Tuning a minibinder against FbpC

Our target is FbpC, the ATP-binding protein of a ferric ion importer from Bacillota: MIEVNHITKRFGKVTAVDDFTLDINRGSVLGIVGSNGGGKSTLLRILSGVFDADSGEVKINGQNIYNNPSVKGECFFIPDFPYFSNSATLENTAYLYRSLYPNWNENAFRQFCSVFPIDPDAKIIDMSKGMQRQAALILAISTCPRYLLLDEIFDGLDPVVRRLVKKILIDNVSANDMTVVIASHNLRELEELCDRICLIHKGKLLLEREIDEIKLGLRKVQVAFTEVPDNSFFEEINVINLWRNGNIFNLTIRGTEDEFMPKLEERKPLYISAVPMTLEEIFISEMGAAGYDAENII

We start from this 72-residue minibinder: NELRELIRKAIKEAFEEFQKKGILFSPNALQQLIFKFAAENGIEEDERELLSEGFDIFEEVLLEYIEEKKSQ

Here is the predicted structure of the unmutated complex.
């Protein structure tokens, strides 16, 4: 478990992280979403023990990370632009990492080299930024880290490679009890990957939500009523967003279908259809319900 | 140059101390050391260039360590 307790980090007059508190469960995938310059990269460097917070603390398994090299060694951090030596290839970096990392998994490394479209003997610095991120990920996962912290890993990846990366991350979380934290500027990139998502804006945590629970407890319903109900009816079924076009209502309802669908059906609508929500739709609705303007944040 | 040799000495000493204690000298520990060294010495070099140089130096240190182990 990563415990983040009231961390603040300043660079001159800029507050990059501002009283940020969050717990990150073991064996889960957390998405951190916000615009560039919103504090994501600074937060990941504090979580990985690269930066010290100016106040507050980060603990991994009850131990402060900045002052504990052993705990730091359980984390692997991949920044937005990974750092490699001028001569680095997948092969010669793996040679070094075999000597450095006691849990290096050679079979996994070879499998990743066979499925990613990367020449393991080519110089990494000559690759595109997206290919350098793939190389960094191959090496990082092959060290078998407890905690994998990724900054913009999906940025610049084509859809096929993005899907491959998601599968590899999910498989390692499930099979190896790995914990993943992913910073992204784009909620759509995190679809079908994260267990929890937090929104960061100007260094502050705005929202944090568990995705499976929200998807079970939040539904988009299109319904056409024969008689338009009173506003009290919509409050009774916990409608948090309503848009209508004549007698056709588009409702966002907080609750399970077992809770609200019988009440809607009692009104004998001409038409009713429940549809799944995307991550974007979920977080726009949650931001609106919390009083935030999503247009200025995501 | 003189600054590069100071950084190299700091990295080598930290790596050797970690090895004596049986503690992994991770890329995160390297980044922490480089930023701390820069702050203590008033270095305002670009972050990416500073870290790239630090990783070049660490590669040299690690290769020397591996070769020393092979000869023993």
């Amino acid at each position: 478990m990563i415990e983040v307790n009231h961390i603040t980090k300043r660079f001159g007059k800029v507050t990059a992280v501002d009283d940020f508190t969050l717990d990150i469960n073991r064996g889960s995938v957390l998405g951190i979403v916000g615009s560039n310059g919103g504090g994501k990269s600074t937060l990941l460097r504090i979580l990985s023990g690269v930066f010290d917070a100016d106040s507050g603390e980060v603990k991994i398994n009850g131990q402060n990370i900045y002052n504990n090299p052993s705990v730091k060694g359980e984390c692997f951090f991949i920044p937005d632009f990974p750092y490699f030596s001028n001569s680095a290839t997948l092969e010669n970096t793996a040679y070094l990492y075999r000597s450095l990392y006691p849990n290096w998994n050679e079979n996994a490394f070879r499998q990743f080299c066979s499925v990613f479209p990367i020449d393991p003997d080519a110089k990494i610095i000559d690759m595109s930024k997206g290919m350098q991120r793939q190389a960094a990920l191959i090496l990082a996962i092959s060290t078998c880290p407890r905690y994998l912290l990724l900054d913009e890993i999906f940025d610049g990846l084509d859809p096929v490679v993005r899907r491959l990366v998601k599968k590899i991350l999910i498989d390692n979380v499930s099979a190896n009890d790995m914990t993943v934290v992913i910073a992204s500027h784009n909620l759509r990139e995190l679809e079908e990957l994260c267990d929890r998502i937090c929104l960061i804006h100007k260094g502050k945590l705005l929202l944090e939500r568990e995705i499976d629970e929200i998807k079970l407890g939040l539904r988009k319903v299109q319904v056409a009523f024969t008689e338009v109900p009173d506003n009290s009816f919509f409050e009774e079924i916990n409608v948090i967003n309503l848009w209508r076009n004549g007698n056709i209502f588009n409702l966002t309802i907080r609750g399970t279908e077992d809770e609200f669908m019988p009440k809607l059906e009692e009104r004998k609508p001409l038409y009713i259809s429940a549809v799944p929500m995307t991550l974007e739709e979920i977080f726009i609705s949650e931001m609106g319900a919390a009083g935030y303007d999503a247009e200025n944040i995501i | 140059n003189e600054l590069r040799e100071l950084i190299r000495k700091a990295i080598k000493e930290a790596f050797e101390e970690f090895q004596k204690k049986g503690i992994l000298f991770s890329p995160n520990a390297l980044q922490q050391l480089i930023f701390k060294f820069a702050a203590e010495n008033g270095i305002e070099e670009d972050e990416r260039e500073l870290l790239s140089e630090g990783f070049d130096i660490f590669e040299e240190v690690l290769l020397e360590y591996i070769e020393e182990k092979k000869s023993q």

The site combines target loops, carrying V50, Y66 and Y83, with target helices, carrying P69, K72, L96 and L100. The binder meets them mainly through its second and third helices. Every statement about binding rests on a calculation, and the structures too are computed rather than measured. We compare each candidate with the parent, the best design so far.

The first candidate changes N to L at position 28, and predicted affinity is much higher. In the second helix, the asparagine hydrogen-bonds to the backbone of target S48 and touches V50 and K72. Leucine gives up that bond and settles against target S48, K72, C75 and F77, while binder P27 picks up target Y97. This partly nonpolar patch seems to value a hydrophobic side chain above the hydrogen bond. We keep L28.

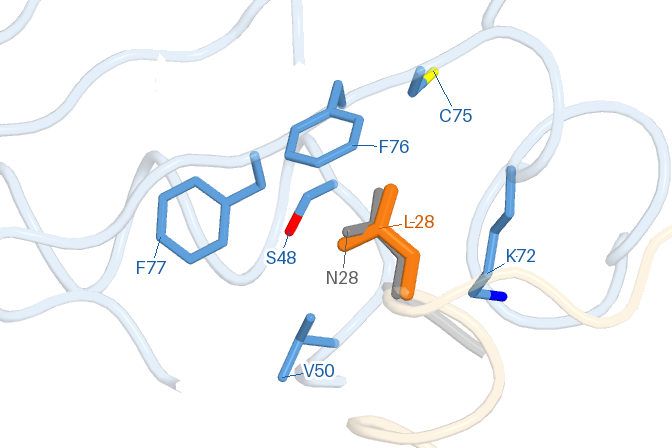
N to L at position 28, with the old side chain gray, the new one orange and target residues blue, including S48, C75 and F77. Here and below, any dashes link polar atoms that lie close in one sampled model; only those that persist from model to model count as bonds in the text.

Next comes F to I at position 58, which reduces predicted binding. The phenylalanine reaches from the third helix to target L100, whereas isoleucine finds no lasting partner. Both are hydrophobic, so the difference is probably reach.

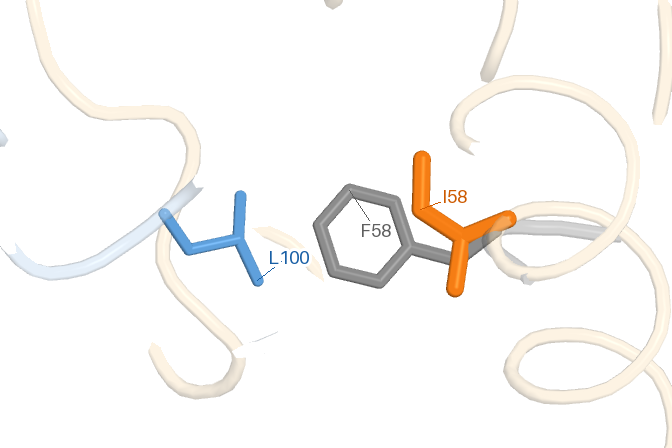
F to I at position 58, beside target L100.

With L to E at position 63, predicted affinity falls sharply. This third-helix leucine lies against target L96, which glutamate only grazes, and binder P27 loses target Y97. A charged group is likely a poor neighbour for the target's leucine.

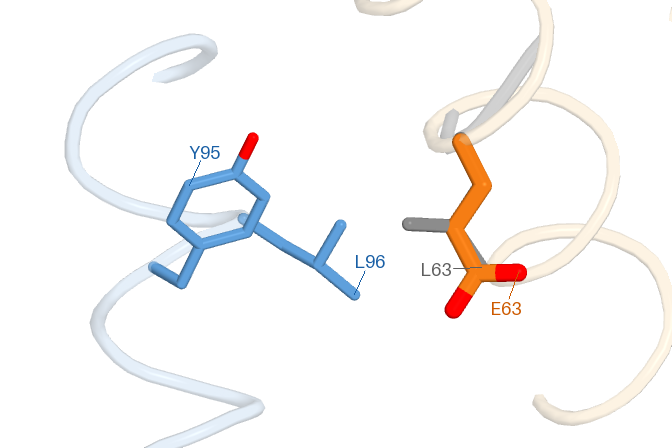
L to E at position 63, near target Y95 and L96.

Now we combine F to L at position 18, L to Q at position 63 and I to V at position 66. Predicted binding is greatly reduced. Binder residue 18, in the first helix, still meets target P69, and residue 63, now polar, still meets target L96. The shorter valine keeps target Y95 but loses L96 and S99. Thinner hydrophobic cover on that target helix could be responsible, though we cannot separate the mutations.

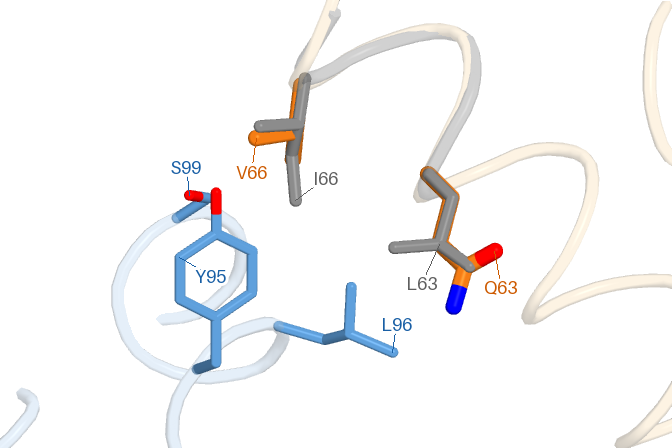
I to V at position 66 and L to Q at position 63, with target Y95, L96 and S99.

Changing I to T at position 23 leaves predicted binding essentially unchanged. From the loop between the binder's first two helices, either side chain touches target P69, so this contact appears to tolerate a small polar residue. The parent stays.

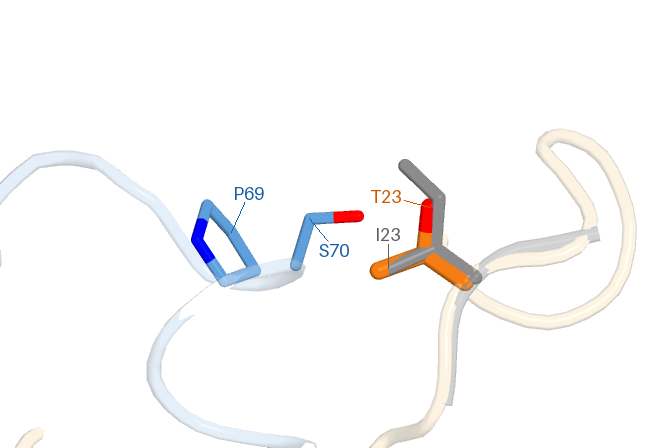
I to T at position 23, by target P69 and S70.

The next candidate carries L to V at position 28, D to A at position 56 and E to D at position 59, and its predicted affinity is lower. Valine no longer reaches target C75 and F77. On the third helix, alanine drops the hydrogen bonds to target N86, and aspartate drops those to S85 and S87. Each side chain is shorter, and any of these losses might matter.

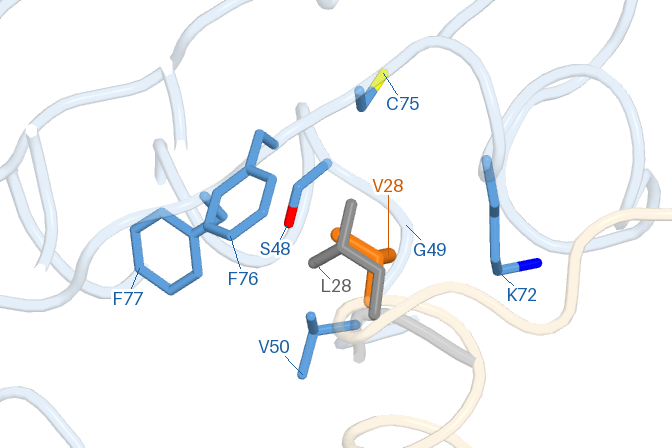
L to V at position 28, among target S48, V50, K72, C75 and F77.

Together, F to Y at position 18, P to D at position 27 and K to Y at position 36 lower predicted affinity steeply. Binder residue 18 still touches target P69, and residue 36 still only skims target Y66. The second-helix proline rests on target Y97 and Y101; aspartate instead meets F76 and makes a backbone hydrogen bond to Y101. Binder I66 also loses target L96. Putting charge among aromatic rings may be costly, but that mutation is not tested alone.

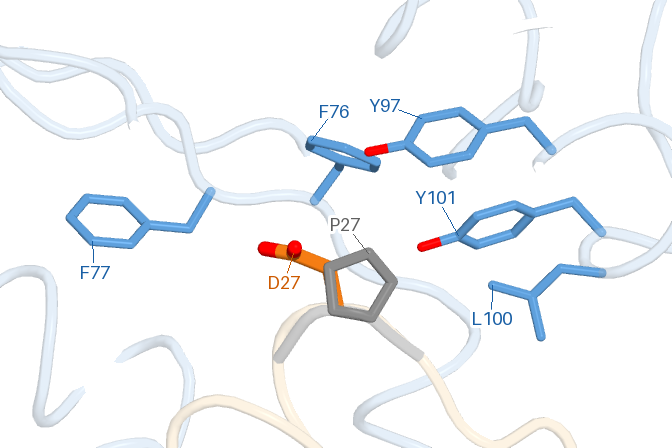
P to D at position 27, with target F76, Y97 and Y101.

Take P to F at position 27, Q to L at position 32 and L to I at position 62: predicted binding is much weaker. In the parent, P27 touches the target's Y97 and Y101, Q32 hydrogen-bonds to its K72 and Y66 backbone, and L62 meets its L96 and L100. This candidate cannot be placed reliably on the target, so contacts cannot tell us which mutation matters.

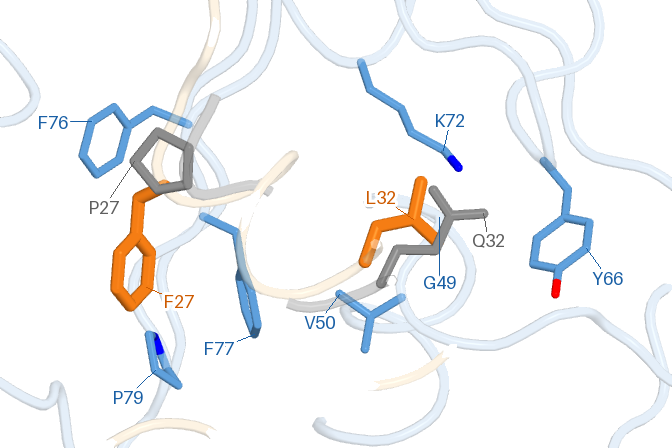
Q to L at position 32 and P to F at position 27, with target Y66, K72, F76 and F77.

On its own, R to L at position 48 brings a large drop in predicted affinity. The arginine, in the third helix, lies against target F81, and arginine often pairs well with aromatic rings. With leucine the modelled arrangement is uncertain, leaving the cause open.

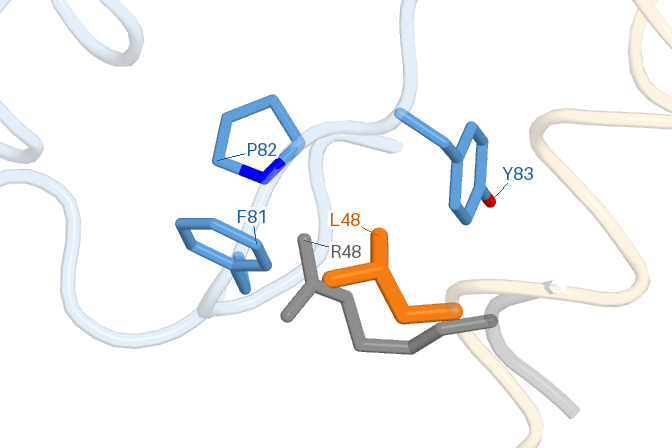
R to L at position 48, near target F81, P82 and Y83.

For Q to M at position 32, predicted binding is strongly reduced. The second-helix glutamine hydrogen-bonds to target K72 and the backbone of Y66, while methionine simply leans on V50. Binder F55 gains target F84 and S85, but this apparently cannot make up for losing the amide's bonds.

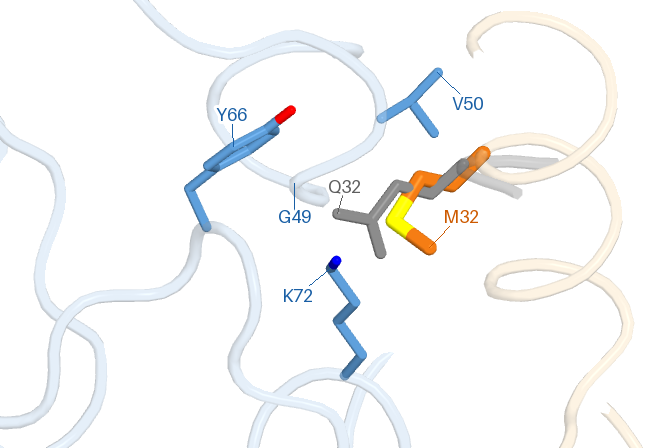
Q to M at position 32, with target V50, Y66 and K72.

Back in the loop, I to Y at position 23 raises predicted affinity. Tyrosine keeps target P69 and extends to S70, and binder F55 gains target F84. Since threonine makes little difference here, the ring's greater reach is a plausible explanation. This candidate, with Y23 and L28, becomes the parent.

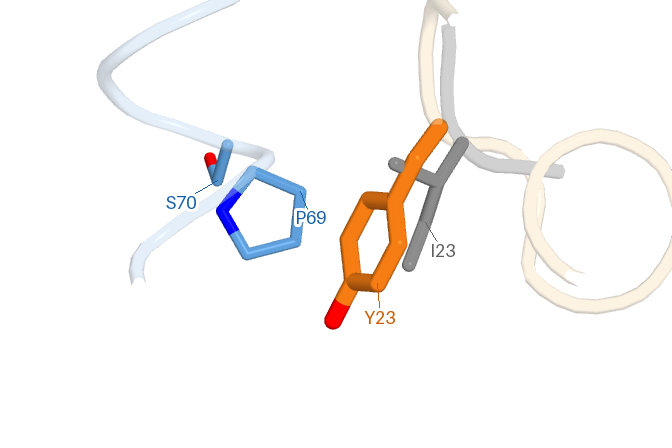
I to Y at position 23, by target P69 and S70.

We then have R to Y at position 48, D to N at position 56 and Y to W at position 65, and predicted binding improves. All sit on the third helix. Binder Y48 touches target Y83 as well as F81, and binder N56 retains the hydrogen bond to the backbone of target N86. Tryptophan reaches target S99 and L100, where the old tyrosine has no persistent contact. Broader aromatic packing may explain the gain, although no single mutation can claim it. All three carry forward.

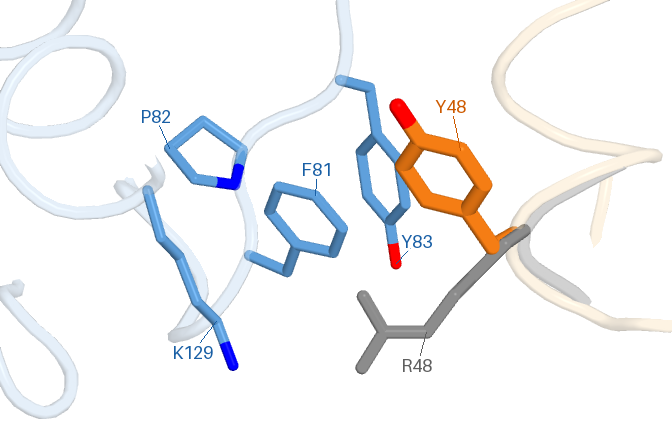
R to Y at position 48, beside target F81 and Y83.

Predicted affinity for Q to A at position 31, Y to A at position 48 and L to M at position 63 together is lower than the parent's. Binder A31, in the second helix, keeps target V50 but loses Y83. Binder A48 also loses target Y83 and hardly reaches F81, and binder Y23 slips off target S70. Methionine preserves the contacts with target Y95 and L96, so suspicion falls on the alanines, without proof.

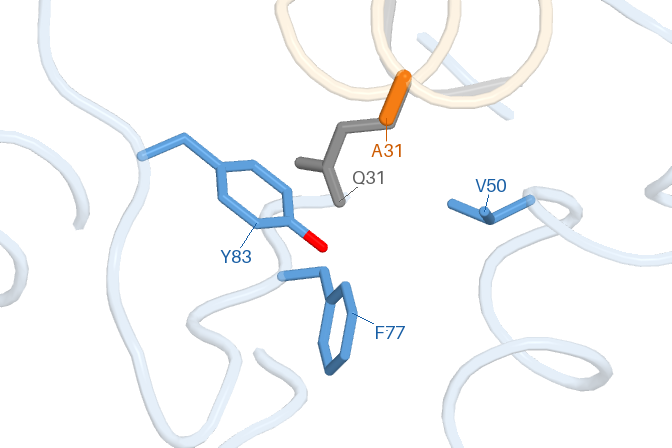
Q to A at position 31, with target V50, F77 and Y83.

Swapping L to M at position 51 makes little difference to predicted binding. Both side chains reach from the third helix to target Y83, suggesting that either nonpolar shape serves. We retain leucine.

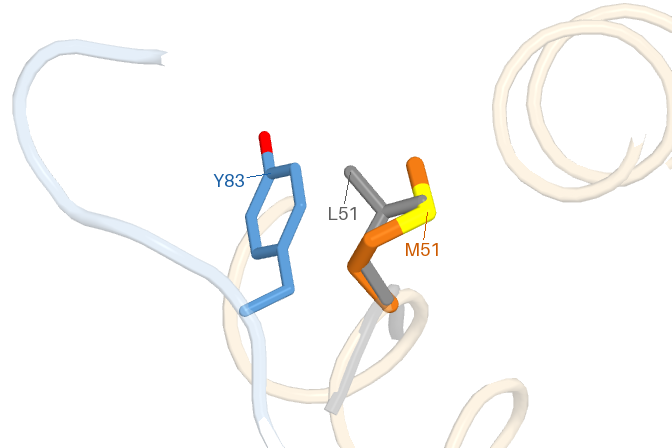
L to M at position 51, next to target Y83.

With E to Y at position 59, predicted affinity holds about level. Glutamate hydrogen-bonds to target S85 and S87. Tyrosine bonds to target T93 instead, adds contact with A88 and still touches S85 and L96. The trade looks roughly even, and glutamate stays.

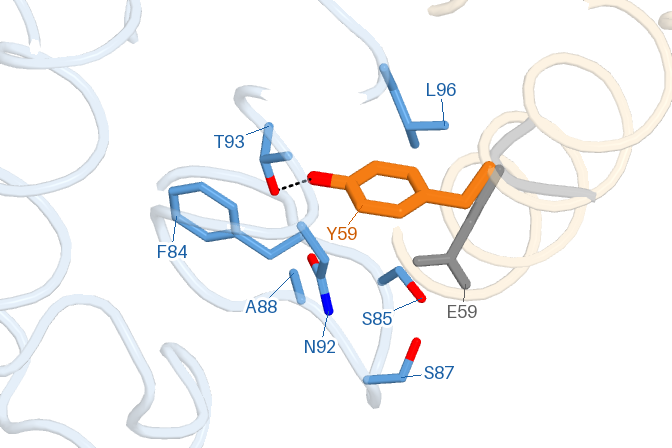
E to Y at position 59, among target S85, S87, A88, T93 and L96.

The best design therefore carries Y23, L28, Y48, N56 and W65. Its interface is modelled with confidence, and its predicted affinity is far higher than at the start: NELRELIRKAIKEAFEEFQKKGYLFSPLALQQLIFKFAAENGIEEDEYELLSEGFNIFEEVLLEWIEEKKSQ

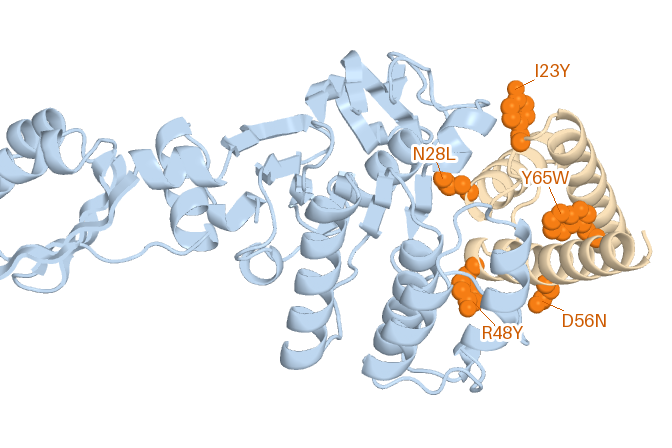
The final complex, with the target pale blue, the binder pale orange and side chains that differ from the start as orange spheres.

So what does this target want? On the binder's second helix, the predictions favor leucine at 28, against target S48 and C75, and a hydrogen-bonding glutamine at 32, facing target K72. In the loop, they favor tyrosine at 23. On the third helix, they favor phenylalanine at 58, leucine at 63 and, as a group, tyrosine at 48, asparagine at 56 and tryptophan at 65. Position 51 tolerates methionine, and 59 tolerates tyrosine.

The predictions argue against methionine at 32, leucine at 48, isoleucine at 58 and negative charge at 63. More tentatively, since the evidence comes from combined mutations, they also discourage replacing binder P27 or shortening the side chains that cover target Y83 and L96.